Antibody recognition of a molybdopterin synthase sulfur carrier subunit

The molybdopterin synthase sulfur carrier subunit of Micrococcales presents a binder with a mixed chemical problem: an apolar patch, flanked by charged side chains, adjoins a tail whose terminal glycines offer only backbone. Every structure and binding outcome described here is computed, and none has been measured.

Target sequence: MITVRLFAAAADVVGTKQLELHADTVADVVTQLSDARTSADVISRCSFLVDGARATEQTALQPGATVDVLPPFAGG

Starting antibody Fv: VH: EVQLVQSGAEVKKPGASVKVSCKASGYTFDDYSMHWVRQAPGQGLEWIGGIFPPVGHTIYRRKFQGRVTMTADTSTSTVYMELSSLRSEDTAVYYCARVEGRPLDYWGQGTLVTVSS VL: DVQVTQSPSSLSASVGDRVTITCRSSQSVTDKNGYNRLSWYLHKPGKAPQLLIYEASNRASGVPDRFSGSGSGTDFTLTISSLQPEDFATYYCMQGVNGIATFGQGTKVEIK

Co-folded model of the target and the binder:
Amino acid sequence: MITVRLFAAAADVVGTKQLELHADTVADVVTQLSDARTSADVISRCSFLVDGARATEQTALQPGATVDVLPPFAGG
Amino acid sequence: EVQLVQSGAEVKKPGASVKVSCKASGYTFDDYSMHWVRQAPGQGLEWIGGIFPPVGHTIYRRKFQGRVTMTADTSTSTVYMELSSLRSEDTAVYYCARVEGRPLDYWGQGTLVTVSS
Amino acid sequence: DVQVTQSPSSLSASVGDRVTITCRSSQSVTDKNGYNRLSWYLHKPGKAPQLLIYEASNRASGVPDRFSGSGSGTDFTLTISSLQPEDFATYYCMQGVNGIATFGQGTKVEIK
């Protein structure tokens, strides 16, 4: 079970600031958050932290990990 | 209305540190990253780094890594930038600026930091 | 590291002139979703910088339509179609790919 925290536009398009998912990678989280076209567009622009460290979509997730879905950091 | 209000001018000696504050209002502080940009006399704009306050995530330009620390206090909607081991070339106006979907869309008024012996 | 170079460093022009400033990055500033992470700023002495253009071509709120941006990948242009007295300023492009911002060195526009 992975805790996902959502910020800014990501929270708006998904409809919550936090949820729990079963996921093995950050890519699995991205897929599950991208159910609608509008959420897919927003989530595709986001950056990710896993337990506070910068992550990529290939980053593996251990049970109990926290994934933070952040707005784009610089440059928009 | 969005406002970013910075702390006042500072005069420092080489080797000291300076901590500049940026108090935000008029928007949801936790939804946006805050960045610092400086301009030395006769020079262009230089990005220093940024922070995303809700989680404290920071990215610094490589040349400042090890000398700069950015922090945020969400209870006061304030971001701080501390620059240590000051040199004369750190004399500049330091700006805070917000990033939302648009980069650096609102800027503080600037803080002059003067480093002289 | 992405390097960003503006051209020219300075120019003098008359009110009503068309002004063009170029910005070149050492690497593409197009992100994985096709957005050009390049913005343009206006900076006058004694004032904070002002966002003019974001994502290469979108005008920020309140920016007059005489300002336009174009380009993609590595080559970008800011155009002022009819220079006004209030447009005397230094202009900067900035790239922001991968969470790191880099400004060009600036272009000073002086009114003759």

Numbering runs sequentially along each chain. Binder residues carry the prefix VH or VL, and unprefixed residues belong to the target. Initially, VH Ser33 and VH His35 hydrogen-bond to the backbone of Phe73, CDR-H2 covers the apolar patch around Phe7, and VL Glu55 forms a salt bridge with Arg45. Each candidate is compared with the reference, the best design so far.

Candidate 1 combines VH I51L with VL Y35L, N98Q and G99A. VL Tyr35 lies against Arg45 and hydrogen-bonds to it, while the other residues only graze the target. If these mutations go ahead, the reference is predicted to be roughly matched, so it stays. VL Leu35 loses the hydrogen bond and scarcely reaches Arg45, suggesting that this contact is dispensable here or its loss is offset.

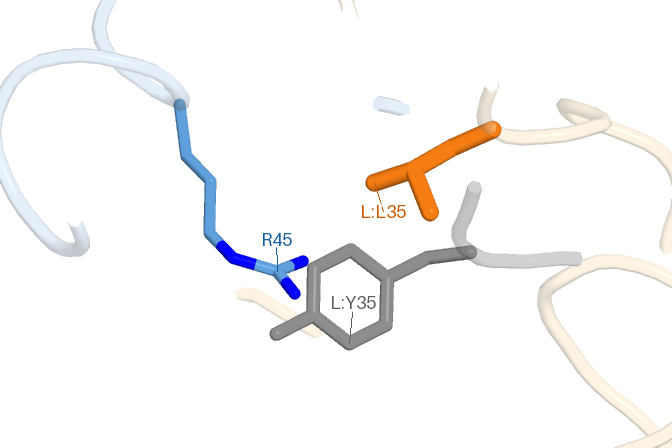
VL Y35L beside Arg45, with the old side chain gray, the new one orange and the target blue. Here and below, any dashes link polar atoms that lie close in one sampled model; some don't hold up in repeat predictions, and the text doesn't count them.

Candidate 2 pairs VH E100N with VL A101G. VH Glu100 in CDR-H3 has no stable contact, and VL Ala101 in CDR-L3 brushes Ala74. Under these mutations, predicted affinity moves upward, and both are carried forward. VH Asn100 grazes Ala8, Pro71 and Pro72, VH Val99 now meets Phe73, and VL Tyr35 hydrogen-bonds to Ser44. A close approach between the positive VL Arg37 and Arg45 also disappears. The loops may settle more favorably, though neither mutation can be credited alone.

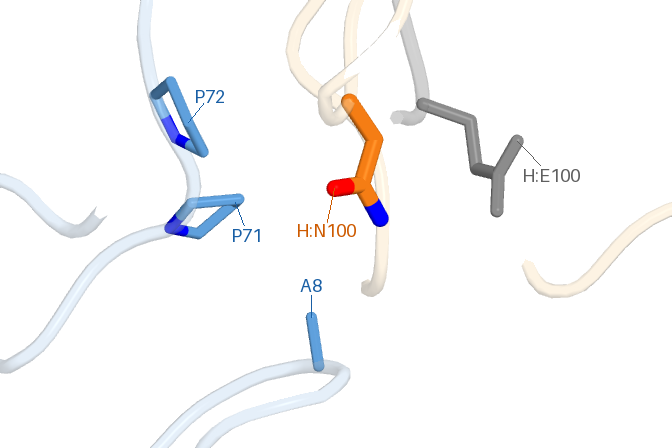
VH E100N with Ala8, Pro71 and Pro72.

Candidate 3 makes VH H57Y in CDR-H2, where histidine rests on Leu49, Arg54 and Phe73. Should the binder carry it, modelled affinity will rise, and this becomes the reference. Tyrosine keeps Leu49 and Phe73, although VL Arg37 loses its hydrogen bond to the Gly76 backbone. The larger, less polar ring probably suits these hydrophobic neighbors better.

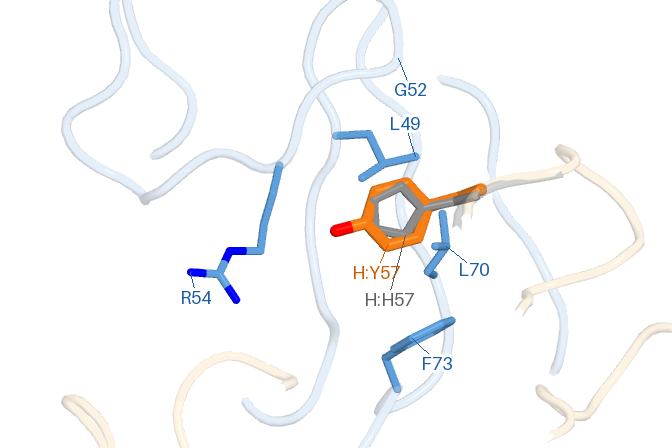
VH H57Y among Leu49, Arg54, Leu70 and Phe73.

Candidate 4 introduces VL V97S at a CDR-L3 position without persistent target contact. Predicted affinity stays about the same, and the reference is retained. Serine likewise finds no partner, which plausibly explains the indifference.

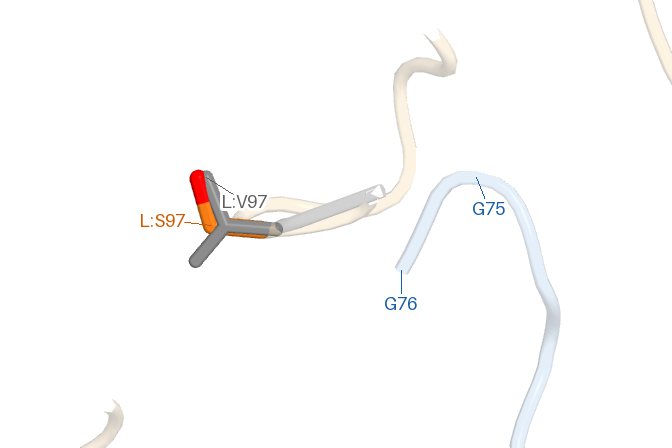
VL V97S, shown with Gly75 and Gly76.

Candidate 5 carries VL G99Y in CDR-L3, where glycine only skims Arg54, Phe73 and Ala74. The mutation is expected to improve binding and is adopted. Tyrosine lies against Ser47, Arg54 and Phe73 and hydrogen-bonds to the backbones of Phe48 and Ala55. VH Ile59 also gains contact with Arg54, and VL Arg37 with Gly75. A side chain here seems to fill vacant space while reaching polar partners.

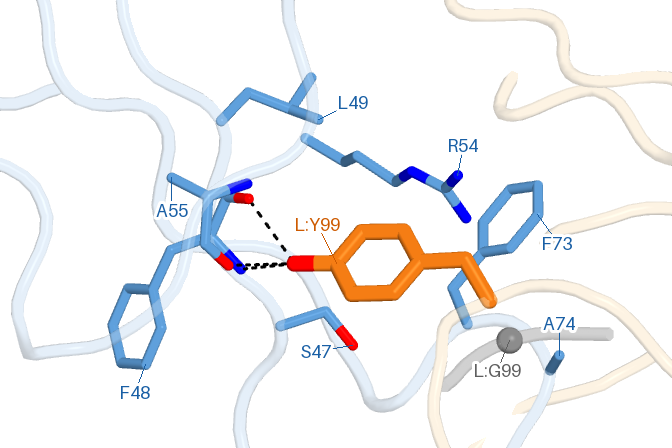
VL G99Y with Ser47, Phe48, Arg54, Ala55 and Phe73.

Candidate 6 joins VH S33G to VL Y35R, Y54D and Y99H. VH Ser33 holds the Phe73 backbone, VL Tyr35 bonds to Ser44 and Arg45, framework VL Tyr54 grazes Gly76, and VL Tyr99 bonds to Phe48 and Ala55. If these go ahead, the reference is predicted to remain by far the better binder. VH Gly33 and VH His35 make no hydrogen bond to Phe73, and VL Arg35 brings positive charge beside Arg45. VL His99 bonds to Ser47 instead, while VL Asp54 makes no steady contact. Lost backbone recognition and repulsion are likely causes, but cannot be separated.

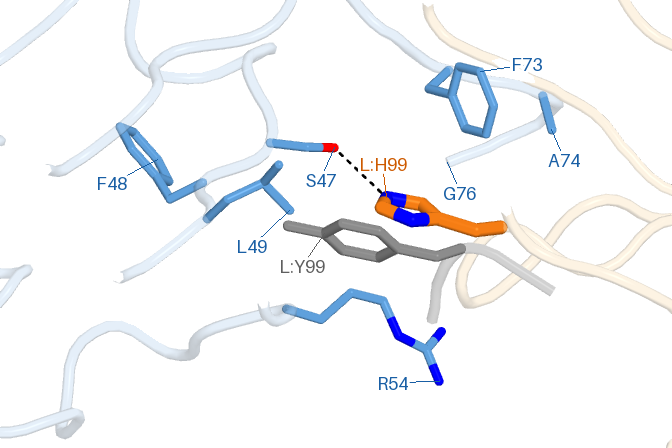
VL Y99H with Ser47, Arg54, Phe73 and Gly76.

Candidate 7 comprises VH I51L and G101A with VL N33H and L38Y. VL Asn33 in CDR-L1 hydrogen-bonds to the Ser44 backbone, and the others lightly touch the tail at Pro72, Phe73 or Gly76. Under this set, computed affinity moves upward, and all four enter the reference. VL His33 sits against Ser44 and Glu57 and hydrogen-bonds to the latter, whereas the other new residues remain peripheral. Pairing with the carboxylate is a reasonable explanation, though no variant isolates it.

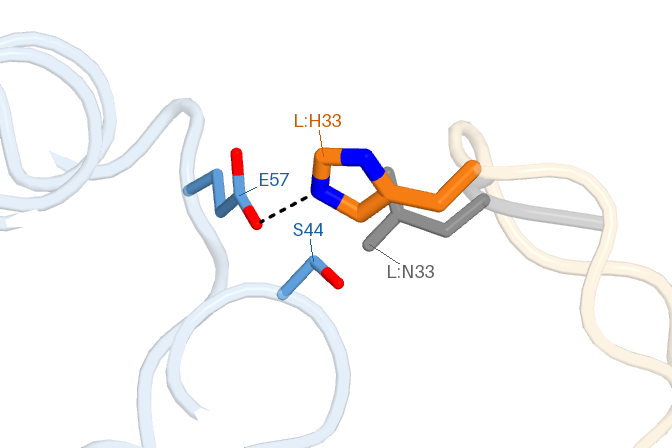
VL N33H with Ser44 and Glu57.

Candidate 8 makes VL Y38H in CDR-L1, where tyrosine just reaches Gly76. Should the binder carry it, predicted affinity will hold about steady, leaving the reference in place. Histidine grazes Gly75, while VH Val99 releases Ala74 and VL Glu55 loses its packing and backbone hydrogen bond with Gly76. These contacts apparently contribute little.

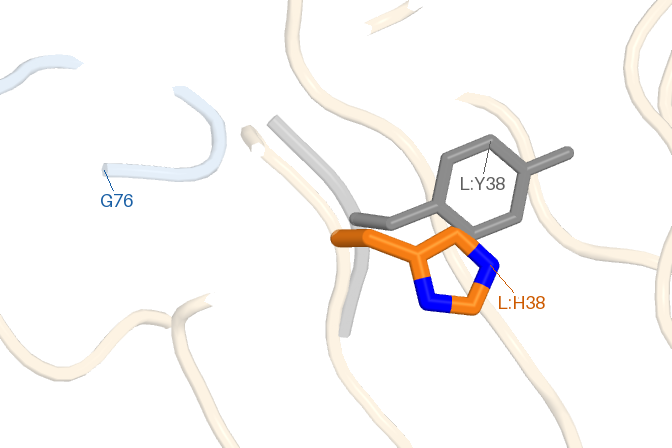
VL Y38H near Gly76.

Candidate 9 introduces VL Y54H, replacing the framework tyrosine that brushes Gly76. Predicted affinity is essentially unchanged, as is the reference. Histidine makes no lasting contact and VL Glu55 again lets go of Gly76, consistent with a tolerant edge of the interface.

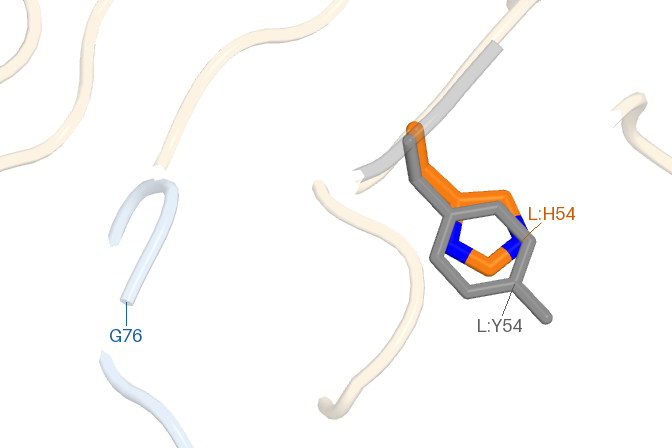
VL Y54H, shown with Gly76.

Candidate 10 carries VH F52H in CDR-H2, where phenylalanine nestles among Phe7, Leu70, Pro71 and Phe73. It is expected to weaken binding greatly and is set aside. Histidine keeps the same neighbors, so the likely penalty is burial of a polar ring in an apolar cluster. VL Glu55 also loses Gly76, but candidates 8 and 9 tolerate that.

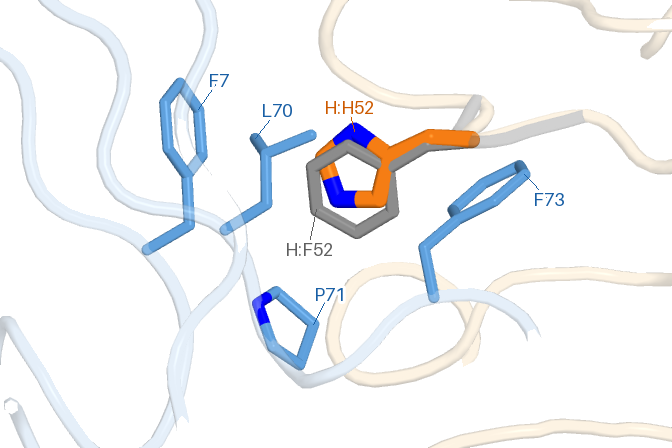
VH F52H among Phe7, Leu70, Pro71 and Phe73.

Candidate 11 combines VL K32L and Y99T. VL Lys32 in CDR-L1 forms a salt bridge with Glu57, and VL Tyr99 spans Ser47, Arg54 and Phe73. If both go ahead, the reference is predicted to remain the better binder. Leucine touches Glu57 without pairing its charge. Threonine bonds to Arg54 and keeps Phe73 but misses Ser47, Phe48 and Ala55. Either change could account for the decline.

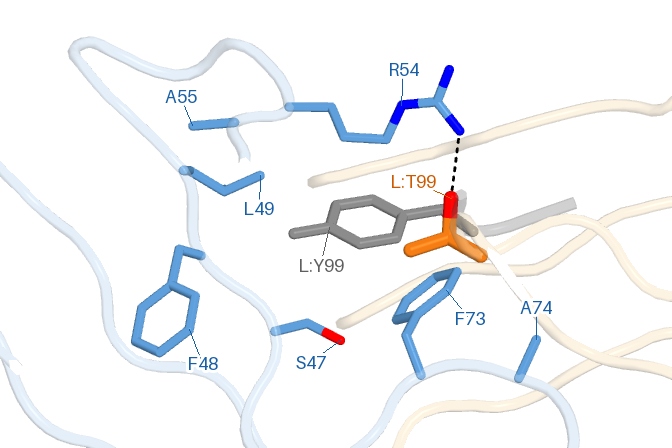
VL Y99T with Ser47, Phe48, Arg54, Ala55 and Phe73.

Candidate 12 pairs VL Y99D with VL I100S, replacing the same tyrosine and an isoleucine that skims Arg54 and Ala74. Under this pair, modelled affinity hardly moves, and the reference stands. Aspartate hydrogen-bonds to Ser47 and lies against Arg54 and Phe73. Arg54 trades contacts with VH Ile59 and VL Asn98 for VH Tyr57, and VL Tyr38 gains a backbone bond to Gly76. Negative charge near Arg54 may help compensate for the missing ring.

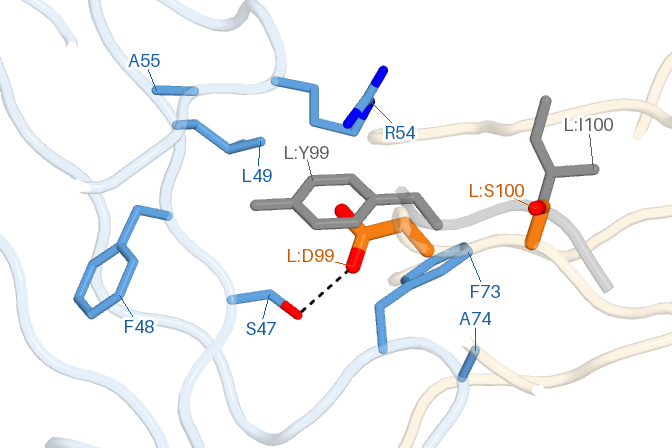
VL Y99D and I100S with Ser47, Arg54, Phe73 and Ala74.

Candidate 13 makes VL N98S in CDR-L3, where asparagine bonds to Arg54 through its own backbone. Should the binder carry it, affinity is predicted to hold roughly steady, so the reference is kept. Serine preserves the bond, presumably because it requires no particular side chain.

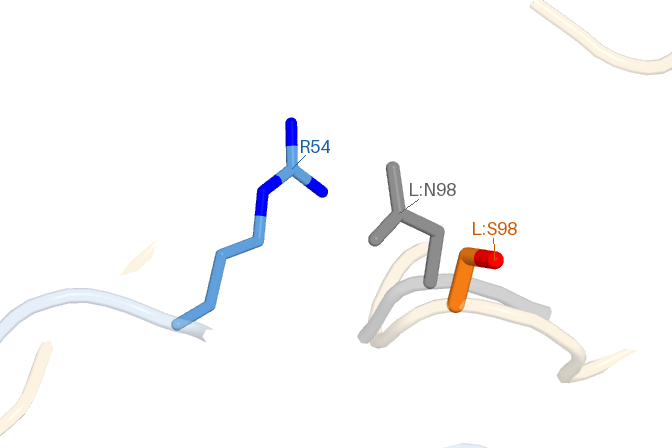
VL N98S beside Arg54.

Candidate 14 combines VH Y57H with VL R37S. VH Tyr57 covers Leu49 and Phe73, while VL Arg37 in CDR-L1 lies along Gly75 and Gly76. Predicted affinity goes down sharply, and neither mutation is kept. Histidine contacts Leu49, Arg54 and Phe73, but serine scarcely reaches the glycines, and VL His33 loses its bond to Glu57. Poorer support of the tail may compound a less suitable ring.

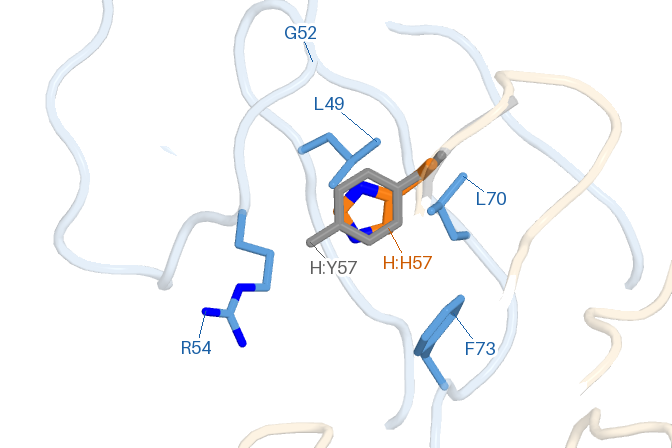
VH Y57H with Leu49, Arg54 and Phe73.

Candidate 15 carries VH P103A and VL Y99D. VH Pro103 in CDR-H3 rests against Gly75 and Gly76, and VL Tyr99 contacts Ser47, Arg54 and Phe73. The pair is expected to weaken binding severely, so the reference remains. Alanine only grazes the glycines, and aspartate keeps Ser47 and Phe73 but not Arg54. VH Arg102 gains contact with Arg45 and Pro72. Since candidate 12 tolerates aspartate, suspicion falls on the lost proline, although that candidate also carries VL I100S.

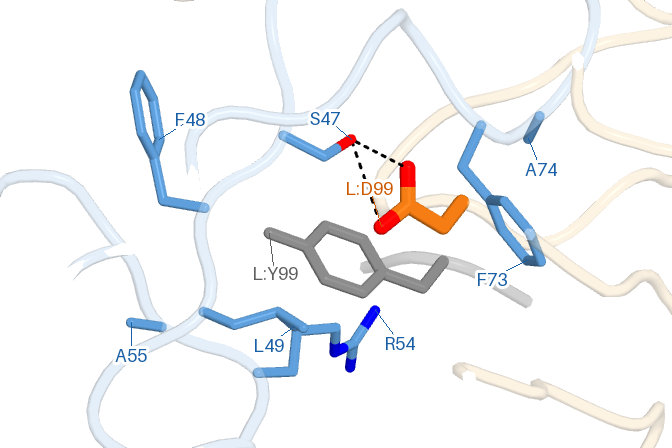
VL Y99D with Ser47, Arg54 and Phe73.

Candidate 16 makes VH Y57H alone, replacing the tyrosine over Leu49 and Phe73. If it goes ahead, the reference is predicted to stay the better binder. Histidine touches both residues, which points to ring size and polarity, as in candidate 3. The larger decline of candidate 14 suggests that VL R37S imposes its own cost there.

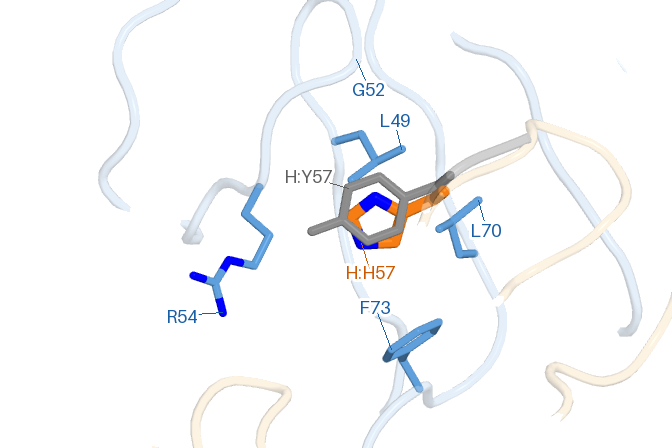
VH Y57H among Leu49, Gly52, Leu70 and Phe73.

The best design overall is candidate 7, with a confidently modelled interface and far better predicted binding than the start. It carries VH I51L, H57Y, E100N and G101A, together with VL N33H, L38Y, G99Y and A101G.

Final sequence: VH: EVQLVQSGAEVKKPGASVKVSCKASGYTFDDYSMHWVRQAPGQGLEWIGGLFPPVGYTIYRRKFQGRVTMTADTSTSTVYMELSSLRSEDTAVYYCARVNARPLDYWGQGTLVTVSS VL: DVQVTQSPSSLSASVGDRVTITCRSSQSVTDKHGYNRYSWYLHKPGKAPQLLIYEASNRASGVPDRFSGSGSGTDFTLTISSLQPEDFATYYCMQGVNYIGTFGQGTKVEIK

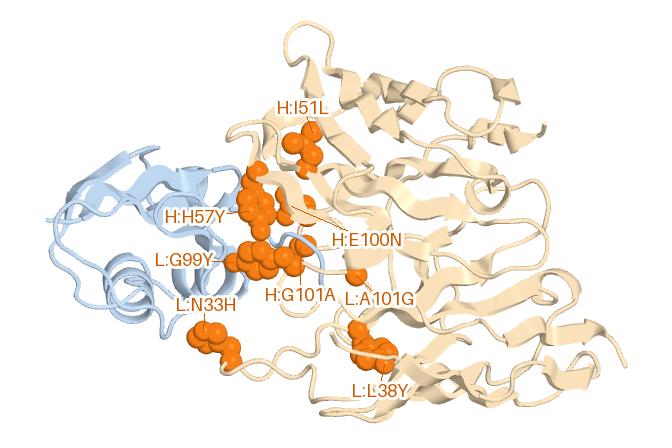
The final complex, with the target pale blue, the binder pale orange and side chains that differ from the start as orange spheres.

The predictions favor a binder that surrounds Phe73, with phenylalanine at VH 52 and tyrosine at VH 57 covering the apolar patch, and VH Ser33 and VH His35 holding the backbone. VL 99 favors a side chain that reaches Ser47, Arg54 and Phe73 together, as tyrosine does and aspartate can in one context. VH Pro103 and VL Arg37 appear to support the terminal glycines. At the charged rim, the favored design sets VL Lys32 and VL His33 against Glu57, and VL Glu55 against Arg45. The predictions argue against histidine at VH 52 or VH 57 and, less directly because the mutations come in groups, against positive charge beside Arg45 or smaller side chains at VH 33, VH 103 and VL 37.